Designing a minibinder against an OmpH family outer membrane protein

The target is an OmpH family outer membrane protein from Alphaproteobacteria: MRLCDGAGLFLLGAASLLAAPFPAPLHAQQSLGFAFGEPVGDRTSQAGRALRTIDEERLFQQSEFGQRVAREIERASRALEAQNDELLAELTAREAELTEQRGSMTLEEFRAAAVEFDVKAETTRREQAEKRQRLVQFEEAERRRFFTSVAPVLQEVLAQAGAQILIDARAVLIGVPGMDMTPEAIAAIDEVLGDGGEPAFPLNLP

The starting binder: MERYFRKLRLLIYMAFQQVSKDGKFVKFKVKLKDYPNLREEAKRAGGVSIEERGNYVIMSLEDYEKLRKYLREERFKLL

In silico complex, binder last:
Amino acid sequence: MRLCDGAGLFLLGAASLLAAPFPAPLHAQQSLGFAFGEPVGDRTSQAGRALRTIDEERLFQQSEFGQRVAREIERASRALEAQNDELLAELTAREAELTEQRGSMTLEEFRAAAVEFDVKAETTRREQAEKRQRLVQFEEAERRRFFTSVAPVLQEVLAQAGAQILIDARAVLIGVPGMDMTPEAIAAIDEVLGDGGEPAFPLNLP
Amino acid sequence: MERYFRKLRLLIYMAFQQVSKDGKFVKFKVKLKDYPNLREEAKRAGGVSIEERGNYVIMSLEDYEKLRKYLREERFKLL
């Protein structure tokens, strides 16, 4: 045990009942570094190595699962944009037809055609908005499925590292090298889950 | 009839809008050379606040609905 941090921020390197090899067999004893005398043959604090960090967002973004979700969304989004371009061209062409036909229509005929066009444009707007909402729902559902599925994988990764507590890296201001297990967690997630298989629901668009 | 079709063309572009993830903003693609009166229409719709970025117009969801309602209602008054 060392007391070099000068901040005095730790609670008396307290022994813990955690399952890891923790604490040293002795000592209180070992009694200790500023009131205590010299340290015994130093065993690094097992409580200090009980903590690991993981960047939760990187788990999704860099896993095969998350990358498959991103590719499916990218493909569907591009297809929807292409369909939007086609629908825009169609509506624009129908507007040009109304412009050309205006002089051969009565006001009542033109008003009826205008109402029909308004219904078509509004239906198109609503239908295309619903498709974009389905993209959002797909990503949210796949994220939920991902994090539900990774929980036991993270427990195994944590156990293999001899650690007991996993903290989100984004909550940590400063950590020492070797504390971050994100790459190991991603590798284990990819080994167990692959790309996640069948999604929660199909993403079929346009 | 020119005013009617100008409003109709803007409504066509507005039909292909996207909502931001927080639900507060809307964007849609407008070719500015095809609709040079966009800011004038925004003022007439009740002072709709717009931001133009490249080929996109961005506004709050509330202002988008104001502009859409204005354009739909006012264009039929021109018939």
């Amino acid at each position: 045990m060392r007391l070099c941090d000068g901040a005095g921020l730790f609670l008396l390197g307290a022994a813990s009942l955690l399952a890891a090899p923790f604490p040293a067999p002795l000592h209180a004893q070992q009694s200790l570094g500023f009131a205590f005398g010299e340290p015994v043959g130093d065993r690094t604090s097992q409580a200090g190595r009980a903590l690991r960090t993981i960047d939760e967002e990187r788990l999704f973004q860099q896993s095969e699962f998350g990358q498959r979700v991103a590719r499916e969304i990218e493909r569907a989004s591009r297809a929807l944009e292409a369909q939007n371009d086609e629908l825009l061209a169609e509506l624009t062409a129908r507007e040009a037809e109304l412009t050309e036909q205006r002089g051969s229509m009565t006001l009542e005929e033109f008003r009826a055609a205008a109402v029909e066009f308004d219904v078509k444009a509004e239906t198109t707007r609503r239908e295309q908005a619903e498709k974009r909402q389905r993209l959002v729902q797909f990503e949210e559902a796949e994220r939920r499925r991902f994090f539900t599925s990774v929980a036991p994988v993270l427990q195994e990764v944590l156990a293999q590292a001899g650690a007991q507590i996993l903290i989100d890296a984004r909550a940590v201001l400063i950590g020492v090298p070797g504390m971050d297990m994100t790459p190991e967690a991603i590798a284990a997630i990819d080994e167990v889950l692959g790309d996640g298989g069948e999604p929660a629901f199909p993403l079929n668009l346009p | 009839m020119e005013r009617y079709f100008r409003k109709l063309r803007l409504l066509i572009y507005m039909a292909f809008q996207q909502v931001s993830k927080d639900g507060k903003f809307v964007k849609f693609k407008v070719k500015l050379k095809d609709y040079p009166n966009l800011r004038e229409e925004a003022k007439r719709a009740g002072g709709v606040s717009i931001e133009e970025r490249g080929n996109y117009v961005i506004m709050s969801l509330e202002d988008y609905e104001k502009l859409r309602k204005y354009l739909r209602e006012e264009r039929f008054k021109l018939l």

All structures and substitution effects described here come from computational prediction rather than measurement.

Problem 1. Does changing the binder's Gln17 to Val and Arg75 to Met give the target a stronger partner?

Solution. Yes, a stronger one is predicted. Loop residue Gln17 only grazes the target, whereas Val17 makes a backbone hydrogen bond to target Arg132. In helix 3, Met75 gives up the salt bridge to target Asp118, and the pose shifts. Neither substitution can be credited alone, and both enter the parent, the design on which the next step builds.

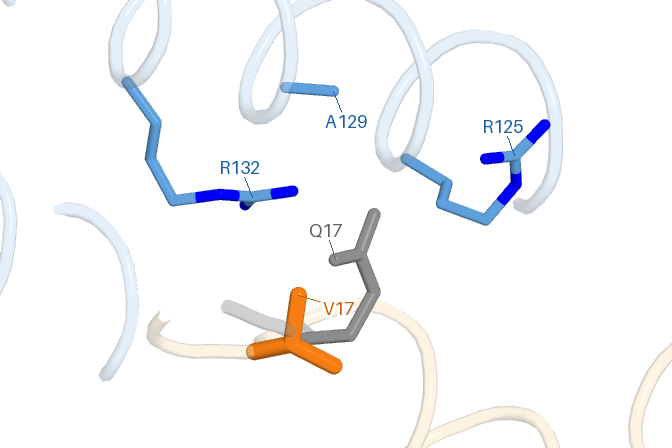
Gln17 to Val, with the old side chain gray, the new one orange, and target Arg125, Ala129 and Arg132 blue. The close-ups each come from a single predicted structure, whose polar contacts are dashed; the text follows the consensus of the predictions, so the two can differ.

Problem 2. Can the Leu8 to His variant out-bind the parent?

Solution. No, it is predicted to fall short. Both side chains reach from helix 1 to target Glu95 and Phe117, so the contacts do not explain the difference. The parent stays.

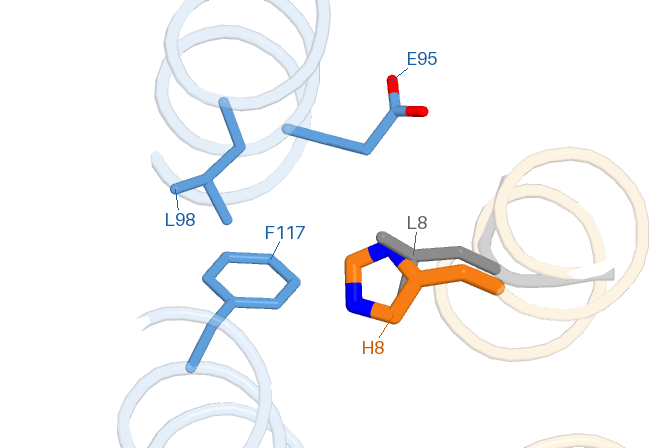
Leu8 to His beside target Glu95, Leu98 and Phe117.

Problem 3. What would you expect Phe5 to Ser with Ala15 to Glu to do to binding?

Solution. Probably weaken it greatly, and no reliable pose emerges. In the parent's helix 1, Phe5 rests against target Glu95, Leu98, Thr99 and Phe110, and Ala15 against target Arg125. Removing the ring plausibly empties a largely nonpolar patch, though Glu15 may contribute. Both are discarded.

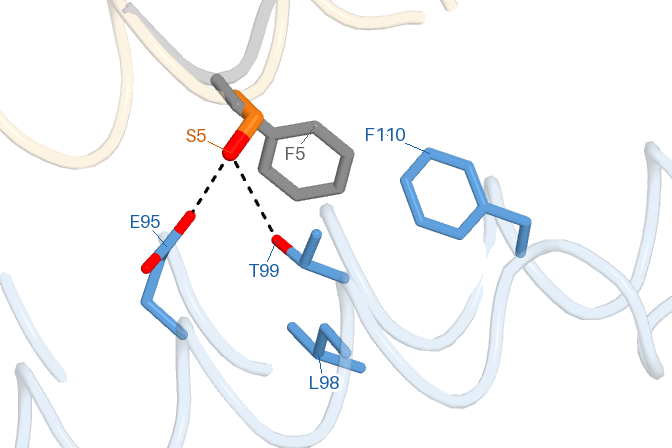
Phe5 to Ser among target Glu95, Leu98, Thr99 and Phe110.

Problem 4. With Phe5 to Asn and Arg9 to Ser, does the binder become less sticky toward the target?

Solution. Yes, far less sticky in the prediction. Helix 1 loses both the Phe5 packing and the Arg9 salt bridge to target Glu95. The binder shifts, and neither small polar replacement finds a lasting contact. The parent stands.

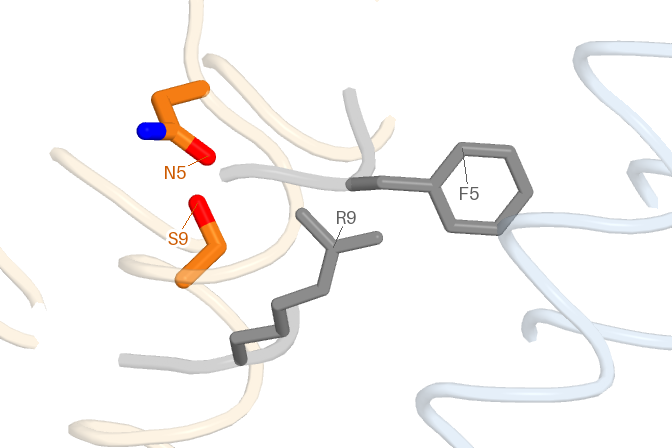
Phe5 to Asn and Arg9 to Ser, with the old binder overlaid on the new pose.

Problem 5. Gain, loss or no change from Val17 to Pro with Lys27 to Glu?

Solution. Essentially no change in predicted binding. Pro17 loses the hydrogen bond to target Arg132, while position 27, in strand 1, has no stable target contact either way. In the shifted pose, binder Val19 meets Arg132, perhaps offsetting packing lost by binder Tyr13 and Ala15. Neither substitution is kept.

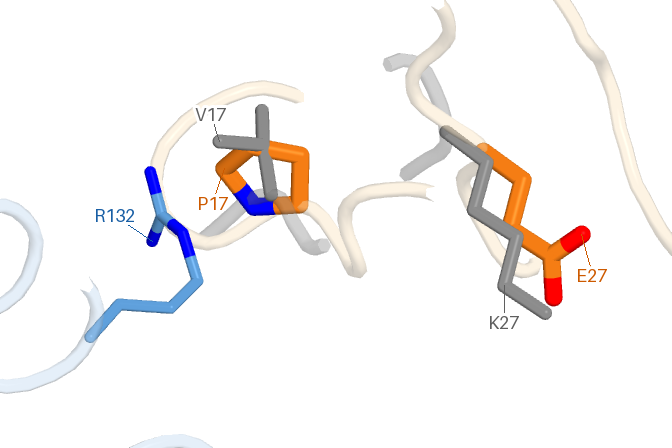
Val17 to Pro and Lys27 to Glu, shown with target Arg132.

Problem 6. Could you check whether Ile12 to Gln with Arg68 to Tyr makes a stronger partner?

Solution. No, a far weaker one is predicted. Ile12, in helix 1, lies against target Leu91, Glu95 and Phe117; glutamine keeps some of that packing and hydrogen bonds to the Leu91 backbone. In helix 3, Tyr68 replaces a salt bridge to target Glu122 with a hydrogen bond. The new bonds apparently cannot repay the lost nonpolar surface, the lost charge, or both. The parent remains.

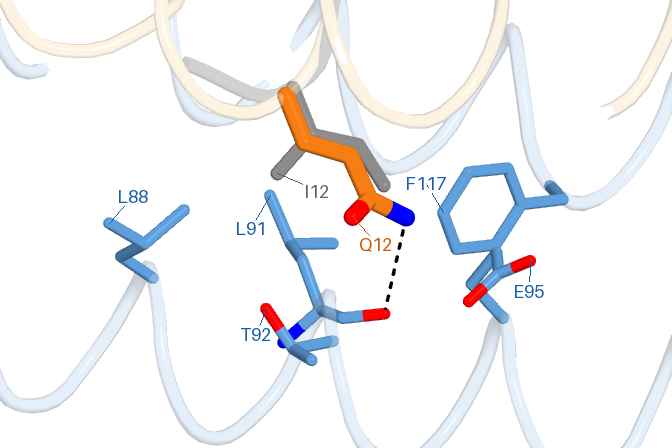
Ile12 to Gln near target Leu88, Leu91, Thr92, Glu95 and Phe117.

Problem 7. Can the Val17 to Glu variant out-bind the parent?

Solution. No, its computed binding falls short. Glu17 keeps the backbone hydrogen bond to target Arg132 and adds a salt bridge to it. The pose shifts, but these attractive contacts leave the loss unexplained. Val17 stays.

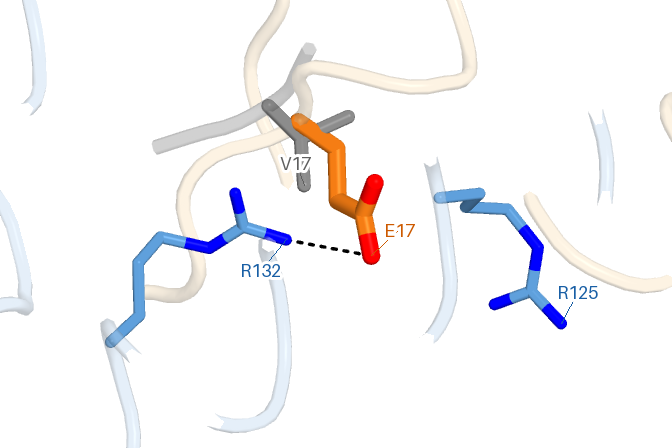
Val17 to Glu beside target Arg125 and Arg132.

Problem 8. What, if anything, should Phe16 to Glu do to binding strength?

Solution. It is expected to weaken it sharply, leaving no dependable pose. Loop residue Phe16 nestles among target Asn84, Leu87, Leu88, Leu91, Thr124 and Gln128. A carboxylate probably pays heavily for leaving water to enter this leucine-lined site. Phe16 is retained.

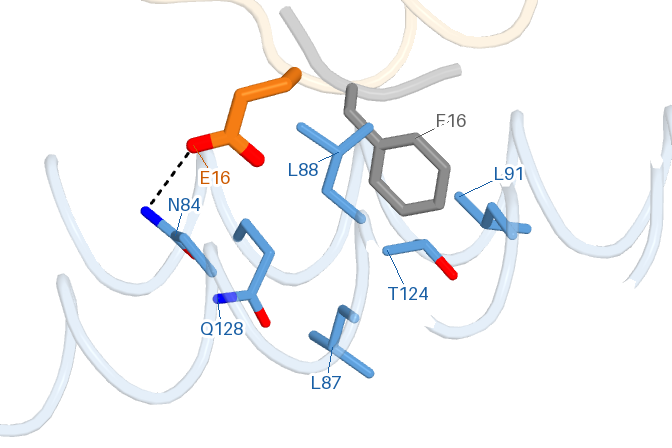
Phe16 to Glu among target Asn84, Leu87, Leu88, Leu91, Thr124 and Gln128.

Problem 9. With Arg72 to Lys, does the binder become less sticky?

Solution. Yes, less sticky as modelled. From helix 3, Arg72 forms salt bridges to target Asp118 and Glu122. Lysine merely brushes Glu122, and binder Phe76 leaves Asp118 as the pose moves. Arginine's broad guanidinium group seems to span the acids better, and it stays.

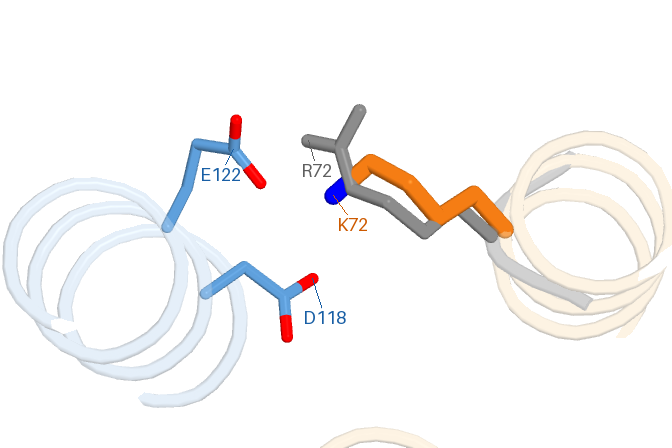
Arg72 to Lys beside target Asp118 and Glu122.

Problem 10. Gain, loss or no change from Gln18 to Asn?

Solution. No appreciable change is predicted. Although the pose shifts, either amide at this loop position only skims target Glu81 and Arg132, so shortening it probably costs little in this parent. Gln18 stays.

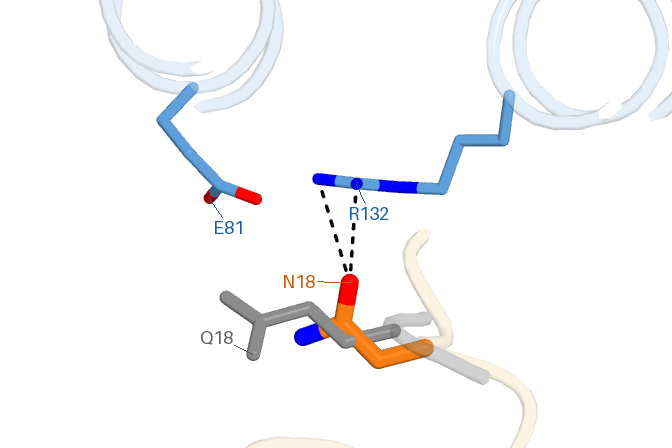
Gln18 to Asn near target Glu81 and Arg132.

Problem 11. Does Leu8 to Arg give the target a stronger partner than the parent?

Solution. Yes, a stronger partner is predicted. Leu8 touches target Glu95 and Phe117; in an adjusted pose, Arg8 keeps the Phe117 contact and forms a salt bridge to target Asp118. Its long aliphatic stem likely stands in for leucine while its tip reaches the acid. This variant becomes the parent.

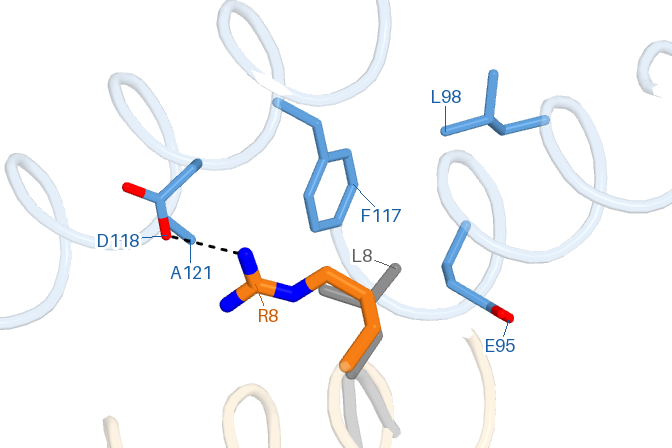
Leu8 to Arg among target Glu95, Leu98, Phe117, Asp118 and Ala121.

Problem 12. Can a variant with Arg8 to Leu and Ala15 to Leu out-bind the parent?

Solution. No, it is predicted to fall short. Leu8 trades the salt bridge to target Asp118 for packing on target Glu95. The bulkier Leu15 reaches target Ala121 as well as Arg125, while binder Phe16 loses target Leu91. Undoing step 11 probably contributes, but the effect of Leu15 is unclear. Both are dropped.

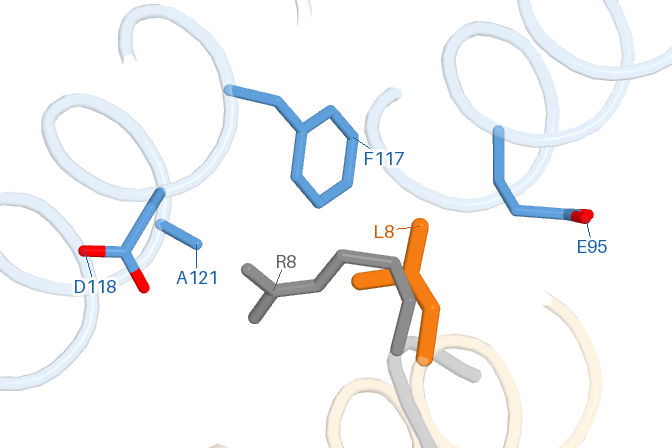
Arg8 to Leu near target Glu95, Phe117, Asp118 and Ala121.

Problem 13. What would you expect Leu79 to Asn to do to binding?

Solution. Probably weaken it greatly. The binder's terminal Leu79 lies on target Phe110 and Ala114 and makes a backbone hydrogen bond to target Arg111. Asn79 scarcely reaches Arg111, and binder Met1 and Phe5 lose contacts as the pose shifts. The leucine may anchor this end of the interface, and it is kept.

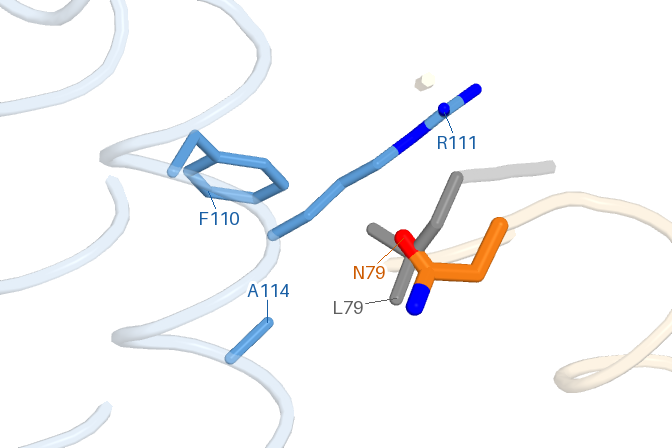
Leu79 to Asn beside target Phe110, Arg111 and Ala114.

Problem 14. With Leu79 to Glu, does the binder become less sticky?

Solution. Yes, much less sticky by prediction. Rather than pairing with target Arg111, Glu79 loses the leucine's contacts and sits near the like-charged target Asp118, whose salt bridge to binder Arg72 disappears. Since neutral asparagine also fares badly, lost nonpolar packing is the likely shared cause. The parent stands.

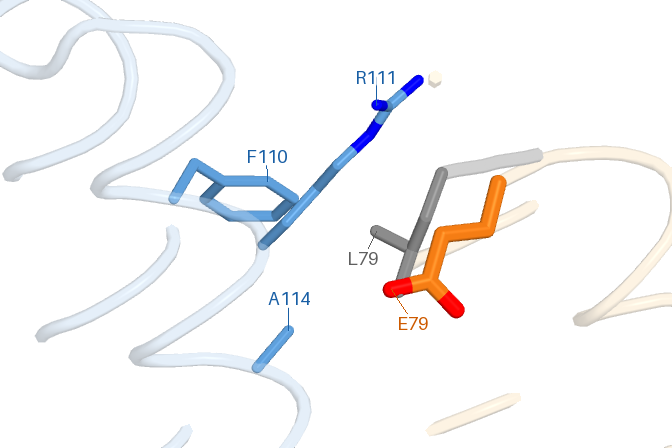
Leu79 to Glu shown with target Phe110, Arg111 and Ala114.

Problem 15. Gain, loss or no change from Arg8 to Asn with Val17 to Gln?

Solution. A predicted loss. Asn8 still touches target Phe117 and hydrogen bonds to target Glu95, but lacks the salt bridge to target Asp118. Gln17 loses the backbone bond to target Arg132, and binder Lys29 parts from target Asp85. Either substitution could be responsible, and neither is kept.

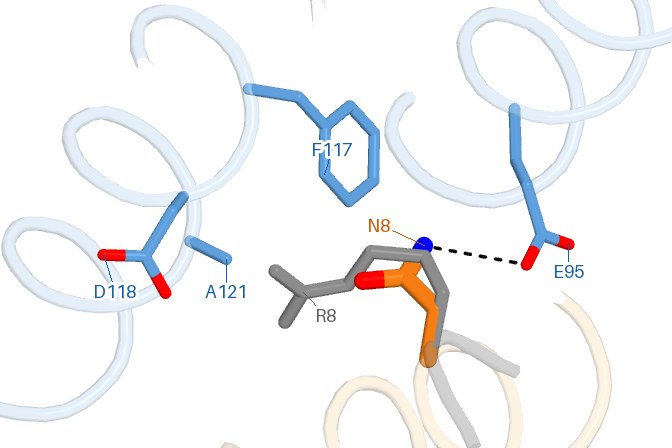
Arg8 to Asn near target Glu95, Phe117, Asp118 and Ala121.

Problem 16. Could you check whether Arg68 to Glu makes a stronger partner?

Solution. No, a far weaker one is computed. Arg68 pairs with target Glu122 while lying against the like-charged target Arg125. Glu68 loses that salt bridge and hardly engages Arg125, and in the shifted pose binder Arg72 and Phe76 release target Asp118. The acids facing helix 3 seem to matter more than the neighboring base. Arg68 stays.

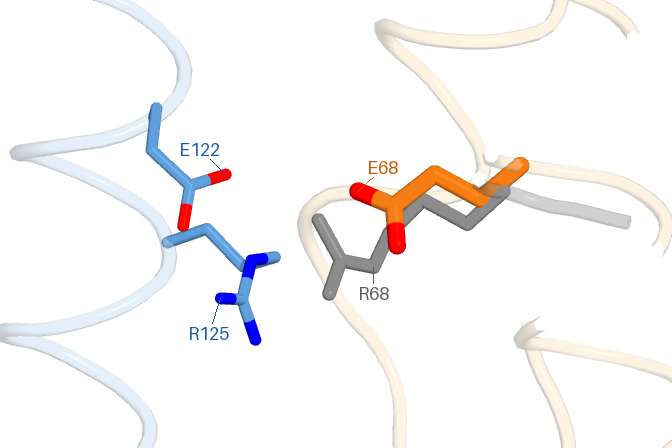
Arg68 to Glu beside target Glu122 and Arg125.

Problem 17. Can the Gln18 to Glu variant out-bind the parent?

Solution. No, it is predicted to fall far short. In the current parent, unlike that of step 10, Gln18 hydrogen bonds to target Glu81. Glu18 holds no lasting contact, and the pose shifts. Replacing a hydrogen bond donor with a negative charge probably repels Glu81, and the substitution is discarded.

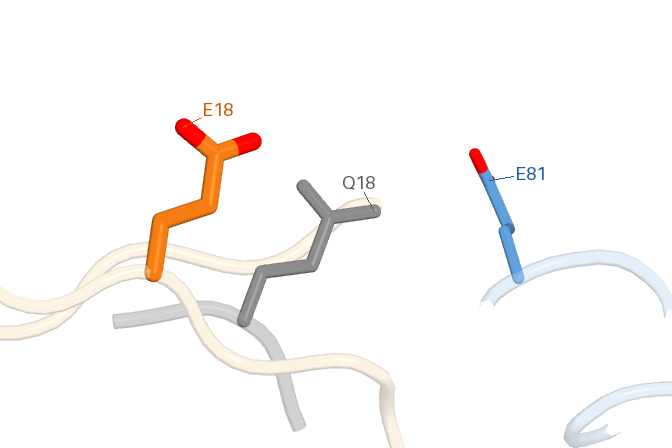
Gln18 to Glu shown with target Glu81.

The best design comes from step 11 and carries Leu8 to Arg, Gln17 to Val and Arg75 to Met. It has a confidently modelled interface and is predicted to bind far better than the start.

Its sequence: MERYFRKRRLLIYMAFVQVSKDGKFVKFKVKLKDYPNLREEAKRAGGVSIEERGNYVIMSLEDYEKLRKYLREEMFKLL

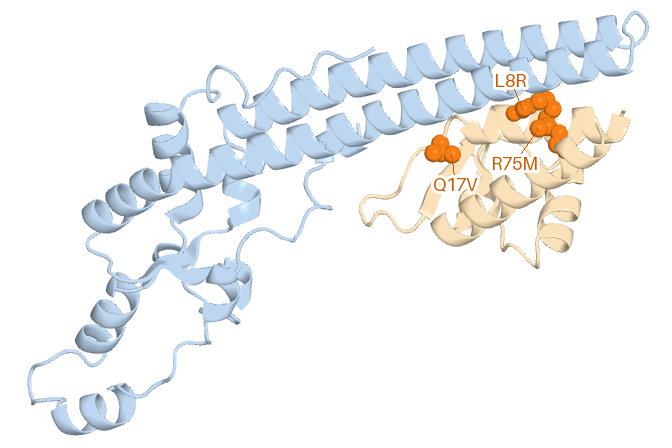
The final complex, with the target pale blue, the binder pale orange and the substituted side chains as orange spheres.

The predictions favor large nonpolar side chains on the target's nonpolar patches: binder Phe16 among target Leu87, Leu88 and Leu91, and binder Leu79 on target Phe110 and Ala114. Binder Phe5 and Ile12 appear to play similar roles, though they change only in paired substitutions. Arginine is favored at binder positions 8, 68 and 72, facing target Asp118 and Glu122, and possibly at position 9, facing target Glu95. In the binder's loop, they favor Val17, with proline tolerated in one pairing, and a neutral amide at position 18.

They disfavor polar replacements for the nonpolar anchors, lysine at binder position 72, and glutamate at binder positions 16, 17, 18, 68 and 79. An added hydrogen bond or salt bridge does not by itself ensure stronger predicted binding.